# Fitting a nanobody to PqqD

A single tyrosine sits on a loop of the site considered here, among aliphatic side chains and several acidic ones. The target is coenzyme PQQ synthesis protein D (PqqD) from Albimonas, and the binder is a nanobody.

Target sequence: MKSTDLLSRREGVLEARVSDDELVLLGPESEEYFGLDAIASDVWERLESPMTLGALIDALAADYDAPAERIEADLTPAIAALVEGGLLSRAAA

Starting nanobody: QVQLVESGGGLVQPGRSLRLSCAASGYTLALRSVAWYRQAPGKQRELVASIKLFGFADYADSVKGRFTISRDNGKNTVYLQMNSLKPEDTAVYYCNVRGTDYWGQGTQVTVSS

The predicted pose of the binder on its target:
Amino acid sequence: MKSTDLLSRREGVLEARVSDDELVLLGPESEEYFGLDAIASDVWERLESPMTLGALIDALAADYDAPAERIEADLTPAIAALVEGGLLSRAAA
Amino acid sequence: QVQLVESGGGLVQPGRSLRLSCAASGYTLALRSVAWYRQAPGKQRELVASIKLFGFADYADSVKGRFTISRDNGKNTVYLQMNSLKPEDTAVYYCNVRGTDYWGQGTQVTVSS
Repeated sequence: MKSTDLLSRREGVLEARVSDDELVLLGPESEEYFGLDAIASDVWERLESPMTLGALIDALAADYDAPAERIEADLTPAIAALVEGGLLSRAAA
Repeated sequence: QVQLVESGGGLVQPGRSLRLSCAASGYTLALRSVAWYRQAPGKQRELVASIKLFGFADYADSVKGRFTISRDNGKNTVYLQMNSLKPEDTAVYYCNVRGTDYWGQGTQVTVSS
């Protein structure tokens, strides 16, 4: 996954806020729910409009007291899981 | 099918160290907070440490400065490094995906002379 990859939500994903600390997503073609904690939910909310991976990392680094390298290392497998689960689309730039 | 498998427990003398591992299959740990709990005989299960995305960790007061929680999302595994172990740390240690009923079977840690 490259910093220039464009990330966007798939059409038809259903959302349910279970608590302040949990968002649940259901993809349009999936029978399985994806549970996101508060930080993962913030990532999903930021993708209401499409963003490149690099822009997403930069935005998170501005808002979270964590090194950009840590954010990228943790974010990359989280994004990959959401793409494989049919919740996000990834397009190479 | 989700499985969490704890390992790394054992019998050790006070002052020694152990490193616990929690490996997940069927679930990607990167999406949620993961926690270590412990339960001693006759006591309620208590939160020991938790870790969120980007490395944010919280600890019970009784373990601060001695225990370190960490995550390797490439291995889908969470660790608990336990230093300066005390008899009071004796318990079965469980990992849990916070906000779910996904629990491991536990690993026994016994700290005794």

All structures and binding effects described here are predicted by computer, not measured. Numbering runs sequentially along each chain, without an antibody scheme. Each variant is built on, and compared with, the incumbent, the best design so far. Substitutions are always in the binder.

## 1. Phe54 to Met

Phe54, in CDR2, lies against the target's Ile39, Leu60, Tyr64, Ile71, Asp74 and Leu75. The predicted verdict on methionine is an impaired binder. Met54 keeps a backbone hydrogen bond to Asp74 but packs only against Ile39, Tyr64 and Ile71. Its flexible chain may fill this hydrophobic pocket less well.

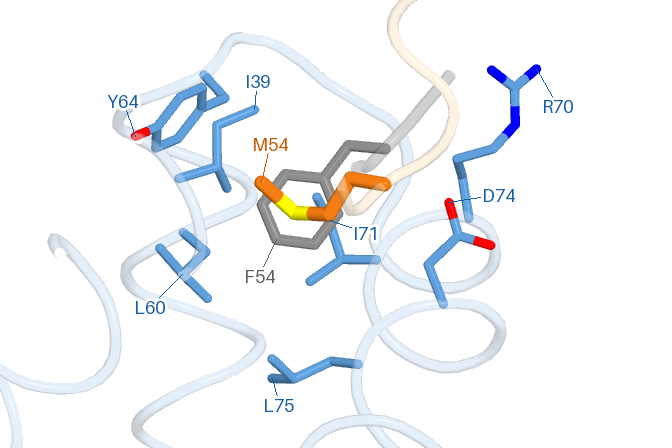
Phe54 to Met near Ile39, Tyr64 and Ile71, with the old side chain gray, the new one orange and target residues blue. Each close-up shows one of several predicted models, with close polar atoms joined by dashes; only those that persist from model to model count as bonds in the text.

## 2. Phe56 to Trp

Phe56, also in CDR2, touches the target's Ile39, Tyr64 and Ala66. Tryptophan weakens predicted binding. It loses Ala66, while binder Thr28 and Lys52 lose their contacts with Ala81 and Ile39. The larger ring may disturb how the nanobody sits.

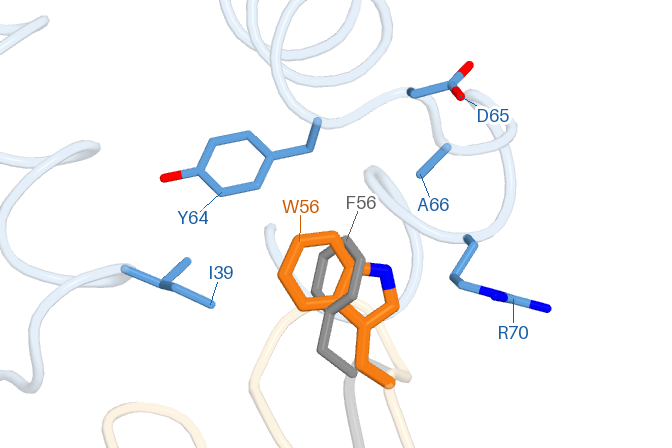
Phe56 to Trp beside the target's Ile39, Tyr64 and Ala66.

## 3. Phe54 to Asp

Aspartate replaces the ring in the pocket around the target's Ile39, Tyr64 and Ile71. Computed binding strength seems far lower than for the incumbent. No reliable pose emerges, probably because burying a carboxylate among nonpolar groups, near the target's acidic Asp74, is costly.

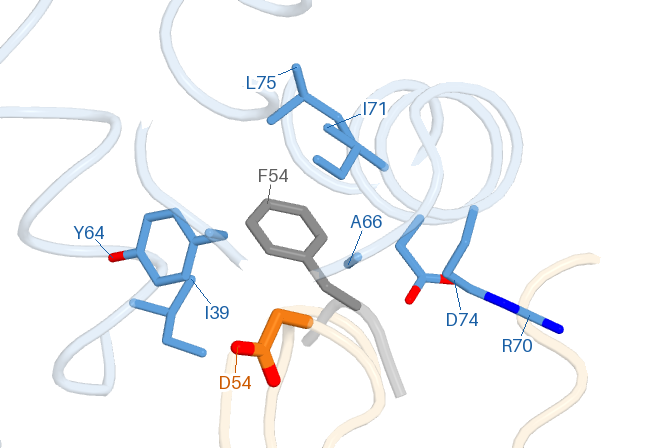
Phe54 to Asp, overlaid on the earlier design's pose, near the target's Ile39, Ile71 and Asp74.

## 4. Gly55 to Gln

Gly55 of CDR2 only grazes the target's Arg70 and Asp74. Glutamine is a predicted gain and gives the new incumbent. Gln55 rests against Arg70 and hydrogen-bonds to Asp74, while binder Lys52 and Leu53 add contacts with Asp37. A long polar side chain plausibly uses a charged surface that glycine leaves empty.

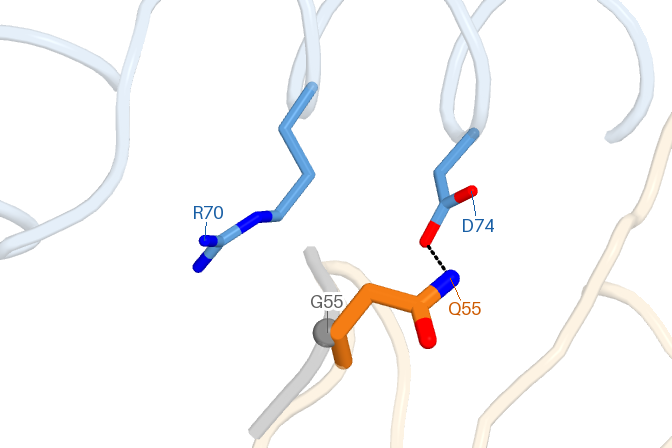
Gly55 to Gln beside the target's Arg70 and Asp74.

## 5. Ala30 to Lys

Ala30, in CDR1, sits against Ala78 on a target helix. The lysine variant loses affinity in the prediction. Lys30 touches Pro77 instead, suggesting that a long, charged chain cannot settle into the close space at Ala78.

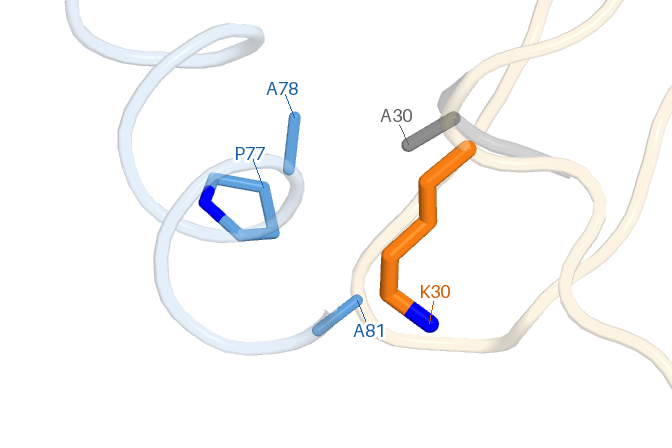
Ala30 to Lys near the target's Pro77, Ala78 and Ala81.

## 6. Leu31 to Phe and Arg98 to Glu

Leu31 of CDR1 packs against the target's Ala78 and Leu82 and makes a backbone-to-backbone hydrogen bond with Asp37. Arg98, in CDR3, has no lasting target contact. The pair is expected to leave binding about as it is, so the incumbent stays. Phe31 adds Phe34, Leu36 and Ala81, and Glu98 stays out of contact. However, binder Lys52 and Leu53 lose their hold on Asp37, which may offset the extra packing.

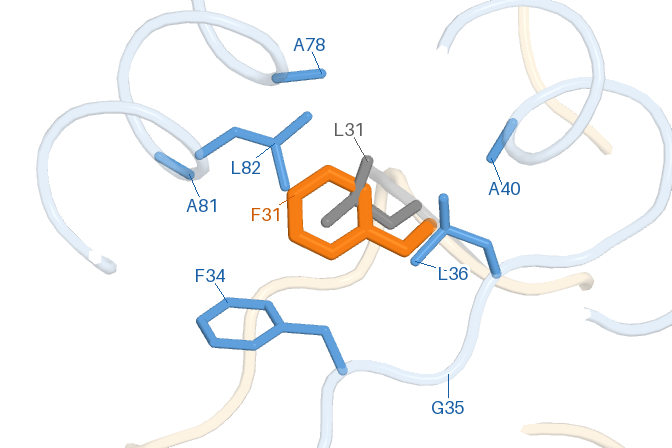
Leu31 to Phe among the target's Phe34, Leu36, Ala78 and Leu82.

## 7. Lys52 to Arg

Lys52, in CDR2, touches the target's Asp37 and Ile39. The modelled verdict is an equivalent binder, and lysine stays. Arg52 keeps only Ile39. Neither residue forms a salt bridge here, which may explain why exchanging positive groups matters little.

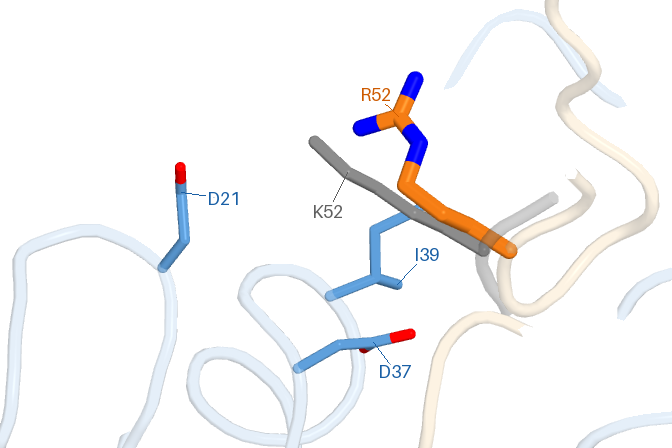
Lys52 to Arg near the target's Asp37 and Ile39.

## 8. Ala30 to His, Leu31 to Tyr, Ser33 to Gly and Lys52 to Arg

In the incumbent, Ala30 and Leu31 share the target's Ala78, Ser33 brushes Asp37, and Lys52 touches Asp37 and Ile39. Together these substitutions weaken predicted binding. His30 adds Pro77, and Tyr31 leaves Ala78 while reaching Phe34, Gly35, Leu36 and Ala81. Binder Arg32 loses its salt bridge to Glu22, and Phe54 loses Tyr64. Two new rings may crowd CDR1, but no single substitution can be blamed.

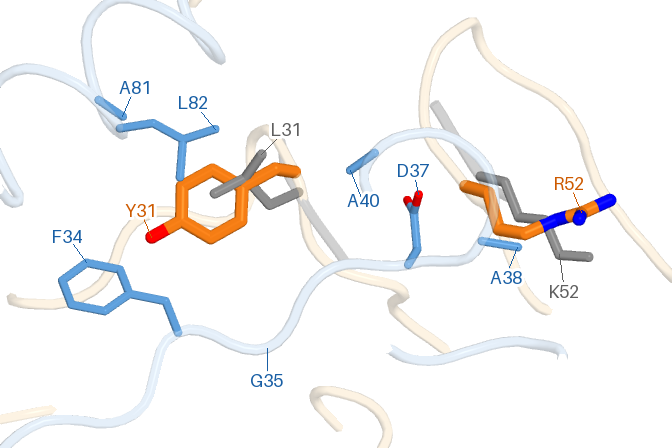
Leu31 to Tyr and Lys52 to Arg, with the target's Phe34, Asp37 and Leu82.

## 9. Ala30 to Val

Ala30 contacts only Ala78 on the target. With valine, predicted binding strength seems higher, and this variant becomes the incumbent. Val30 keeps Ala78 and adds Asp74 and Pro77. Binder framework residue Arg71 gains a salt bridge to Asp74, although Gln55 loses its hydrogen bond there. A compact, branched side chain apparently fits this helix face better than lysine does.

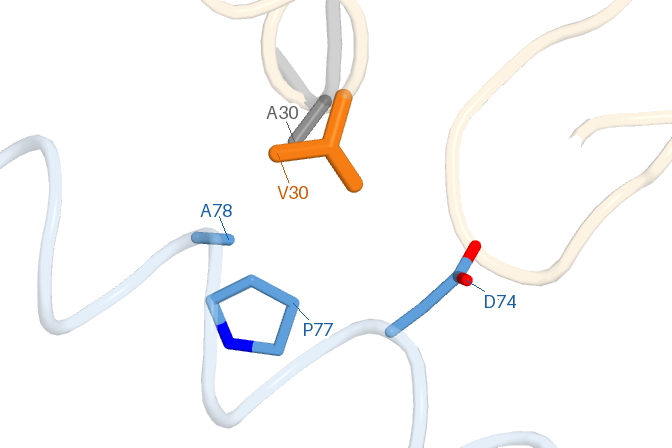
Ala30 to Val beside the target's Asp74, Pro77 and Ala78.

## 10. Leu53 to Met

Leu53, in CDR2, packs against the target's Ile39, Ala40 and Asp74, and its backbone hydrogen-bonds to Asp37. The computed verdict is neutral, so leucine stays. Met53 keeps all of these except Asp74. Either aliphatic chain seems able to cover this patch.

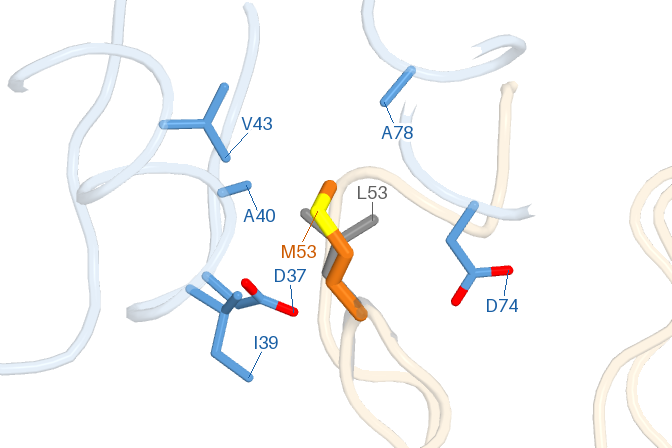
Leu53 to Met near the target's Asp37, Ile39 and Ala40.

## 11. Ser33 to Thr and Leu53 to Met

Ser33 of CDR1 makes only glancing contact with the target's Asp37, while Leu53 bonds to it and covers Ile39 and Ala40. This variant gains predicted affinity and takes over as incumbent. Thr33 hydrogen-bonds to Asp37 through both backbone and side chain. Met53 keeps Ile39 and Ala40 but lacks the Asp37 bond. Since methionine alone is neutral, threonine probably makes the difference, at least alongside Met53. Its branching may hold the hydroxyl in place.

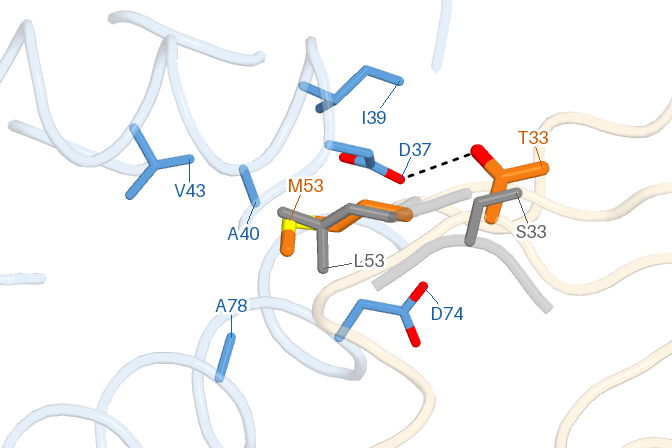
Ser33 to Thr and Leu53 to Met, with the target's Asp37, Ile39 and Ala40.

## 12. Leu31 to Ser

Leu31 now packs against the target's Leu36, Ala78 and Leu82. Serine is expected to weaken binding. It retains the backbone bond to Asp37 but none of the packing, so this position likely needs nonpolar bulk as well.

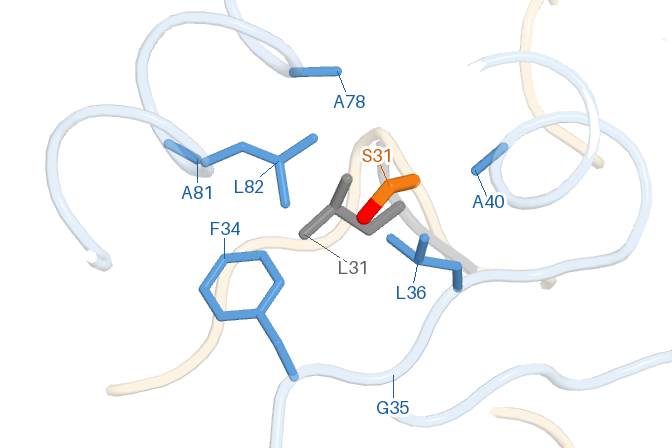
Leu31 to Ser among the target's Leu36, Ala78 and Leu82.

## 13. Tyr27 to Phe, Thr28 to Ile, Lys52 to Arg and Phe54 to Leu

In CDR1, Tyr27 skims the target's Gly35 and Thr28 rests on Ala81. Lys52 touches Ile39, and Phe54 occupies the hydrophobic pocket. The predicted verdict is an improved binder, and all four substitutions carry forward.

Phe27 makes no persistent contact, Ile28 keeps Ala81, and Arg52 touches the target only lightly. Leu54 packs against Ile39, Tyr64 and Ile71, with backbone hydrogen bonds to Arg70 and Asp74. Binder Met53 reaches Leu75 and regains its Asp37 bond. CDR2 may be better seated, but the credit belongs to the group. Leu54 has the same packing partners as Met54 in variant 1, so those alone do not explain the result.

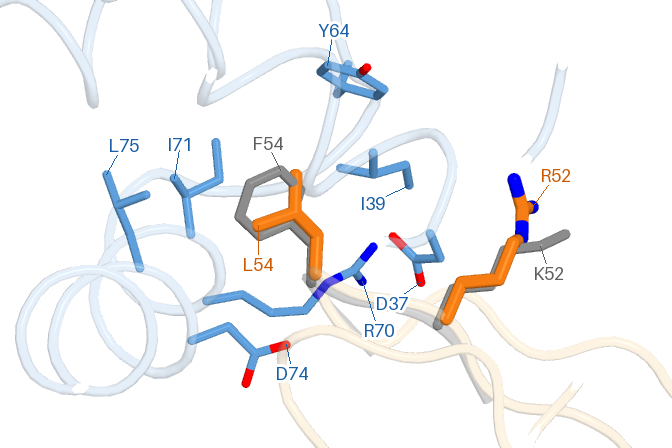
Phe54 to Leu and Lys52 to Arg, with the target's Ile39, Tyr64, Ile71 and Asp74.

## 14. Leu31 to Val and Gln55 to Leu

Leu31 lies against the target's Ala78 and Leu82. Gln55 lies against Arg70 and Asp74, with a backbone bond to the latter. The pair weakens modelled binding. Val31 picks up Phe34, Leu36 and Ala40 but loses Leu82. Leu55 keeps its packing without the bond, and binder Arg32 loses the Glu22 salt bridge. Shorter reach at 31 or a nonpolar group among charges at 55 could be responsible.

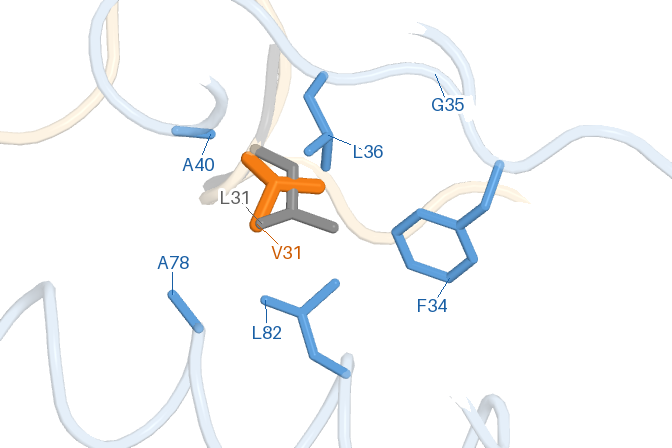
Leu31 to Val near the target's Phe34, Leu36, Ala78 and Leu82.

## 15. Gly99 to Leu

Gly99, in CDR3, scarcely reaches the target's Glu22. With leucine, predicted binding strength seems about level, and glycine stays. Leu99 packs against Glu22 while binder Arg32 loses its salt bridge there, so gain and loss may cancel.

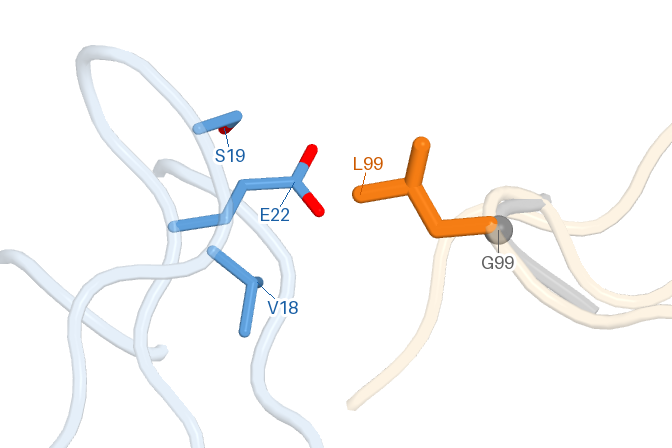
Gly99 to Leu near the target's Val18, Ser19 and Glu22.

## 16. Leu54 to Thr and Gly99 to Arg

Leu54 sits against the target's Ile39, Tyr64 and Ile71, and Gly99 lies near Glu22. The computed verdict is a large loss, with no dependable pose. A short polar residue in the pocket is the likelier cause, given the aspartate result, but Arg99 cannot be excluded.

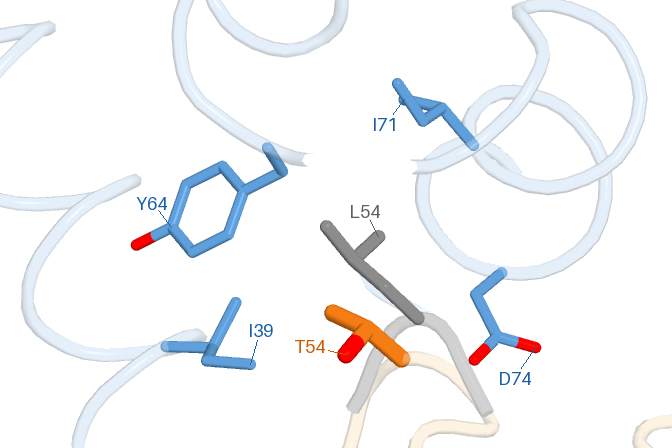
Leu54 to Thr, overlaid on the earlier design's pose, near the target's Ile39, Tyr64 and Ile71.

## What PqqD asks of a binder

Variant 13 is the best overall, with a confidently modelled interface and predicted binding far better than the starting design's. It carries Phe27, Ile28, Val30, Thr33, Arg52, Met53, Leu54 and Gln55.

Final sequence: QVQLVESGGGLVQPGRSLRLSCAASGFILVLRTVAWYRQAPGKQRELVASIRMLQFADYADSVKGRFTISRDNGKNTVYLQMNSLKPEDTAVYYCNVRGTDYWGQGTQVTVSS

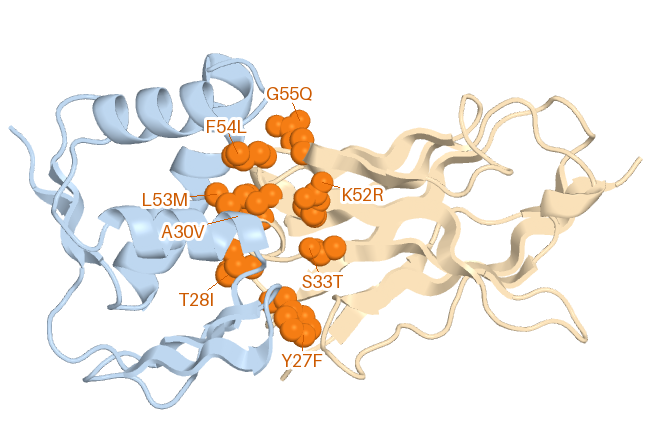
The final complex, with the target pale blue, the binder pale orange and side chains that differ from the start as orange spheres.

The predictions favor an interface carried by CDR1 and CDR2. Binder position 54 needs a hydrophobic side chain for the target's Ile39, Tyr64 and Ile71: phenylalanine serves, as does leucine in the final combination. Beside it, they favor leucine or methionine at 53 and phenylalanine at 56. Against the target's Ala78, they favor compact valine at 30 and a nonpolar residue at 31 long enough to reach Leu82.

Around this core, the target's acids take polar partners: Thr33 for Asp37, Gln55 and framework Arg71 for Asp74, and Arg32 for Glu22, although neither arginine is tested by substitution.

The predictions discourage short polar or acidic residues at 54, serine at 31, lysine at 30 and tryptophan at 56. Extra contacts bring no predicted benefit in several variants where they displace existing ones.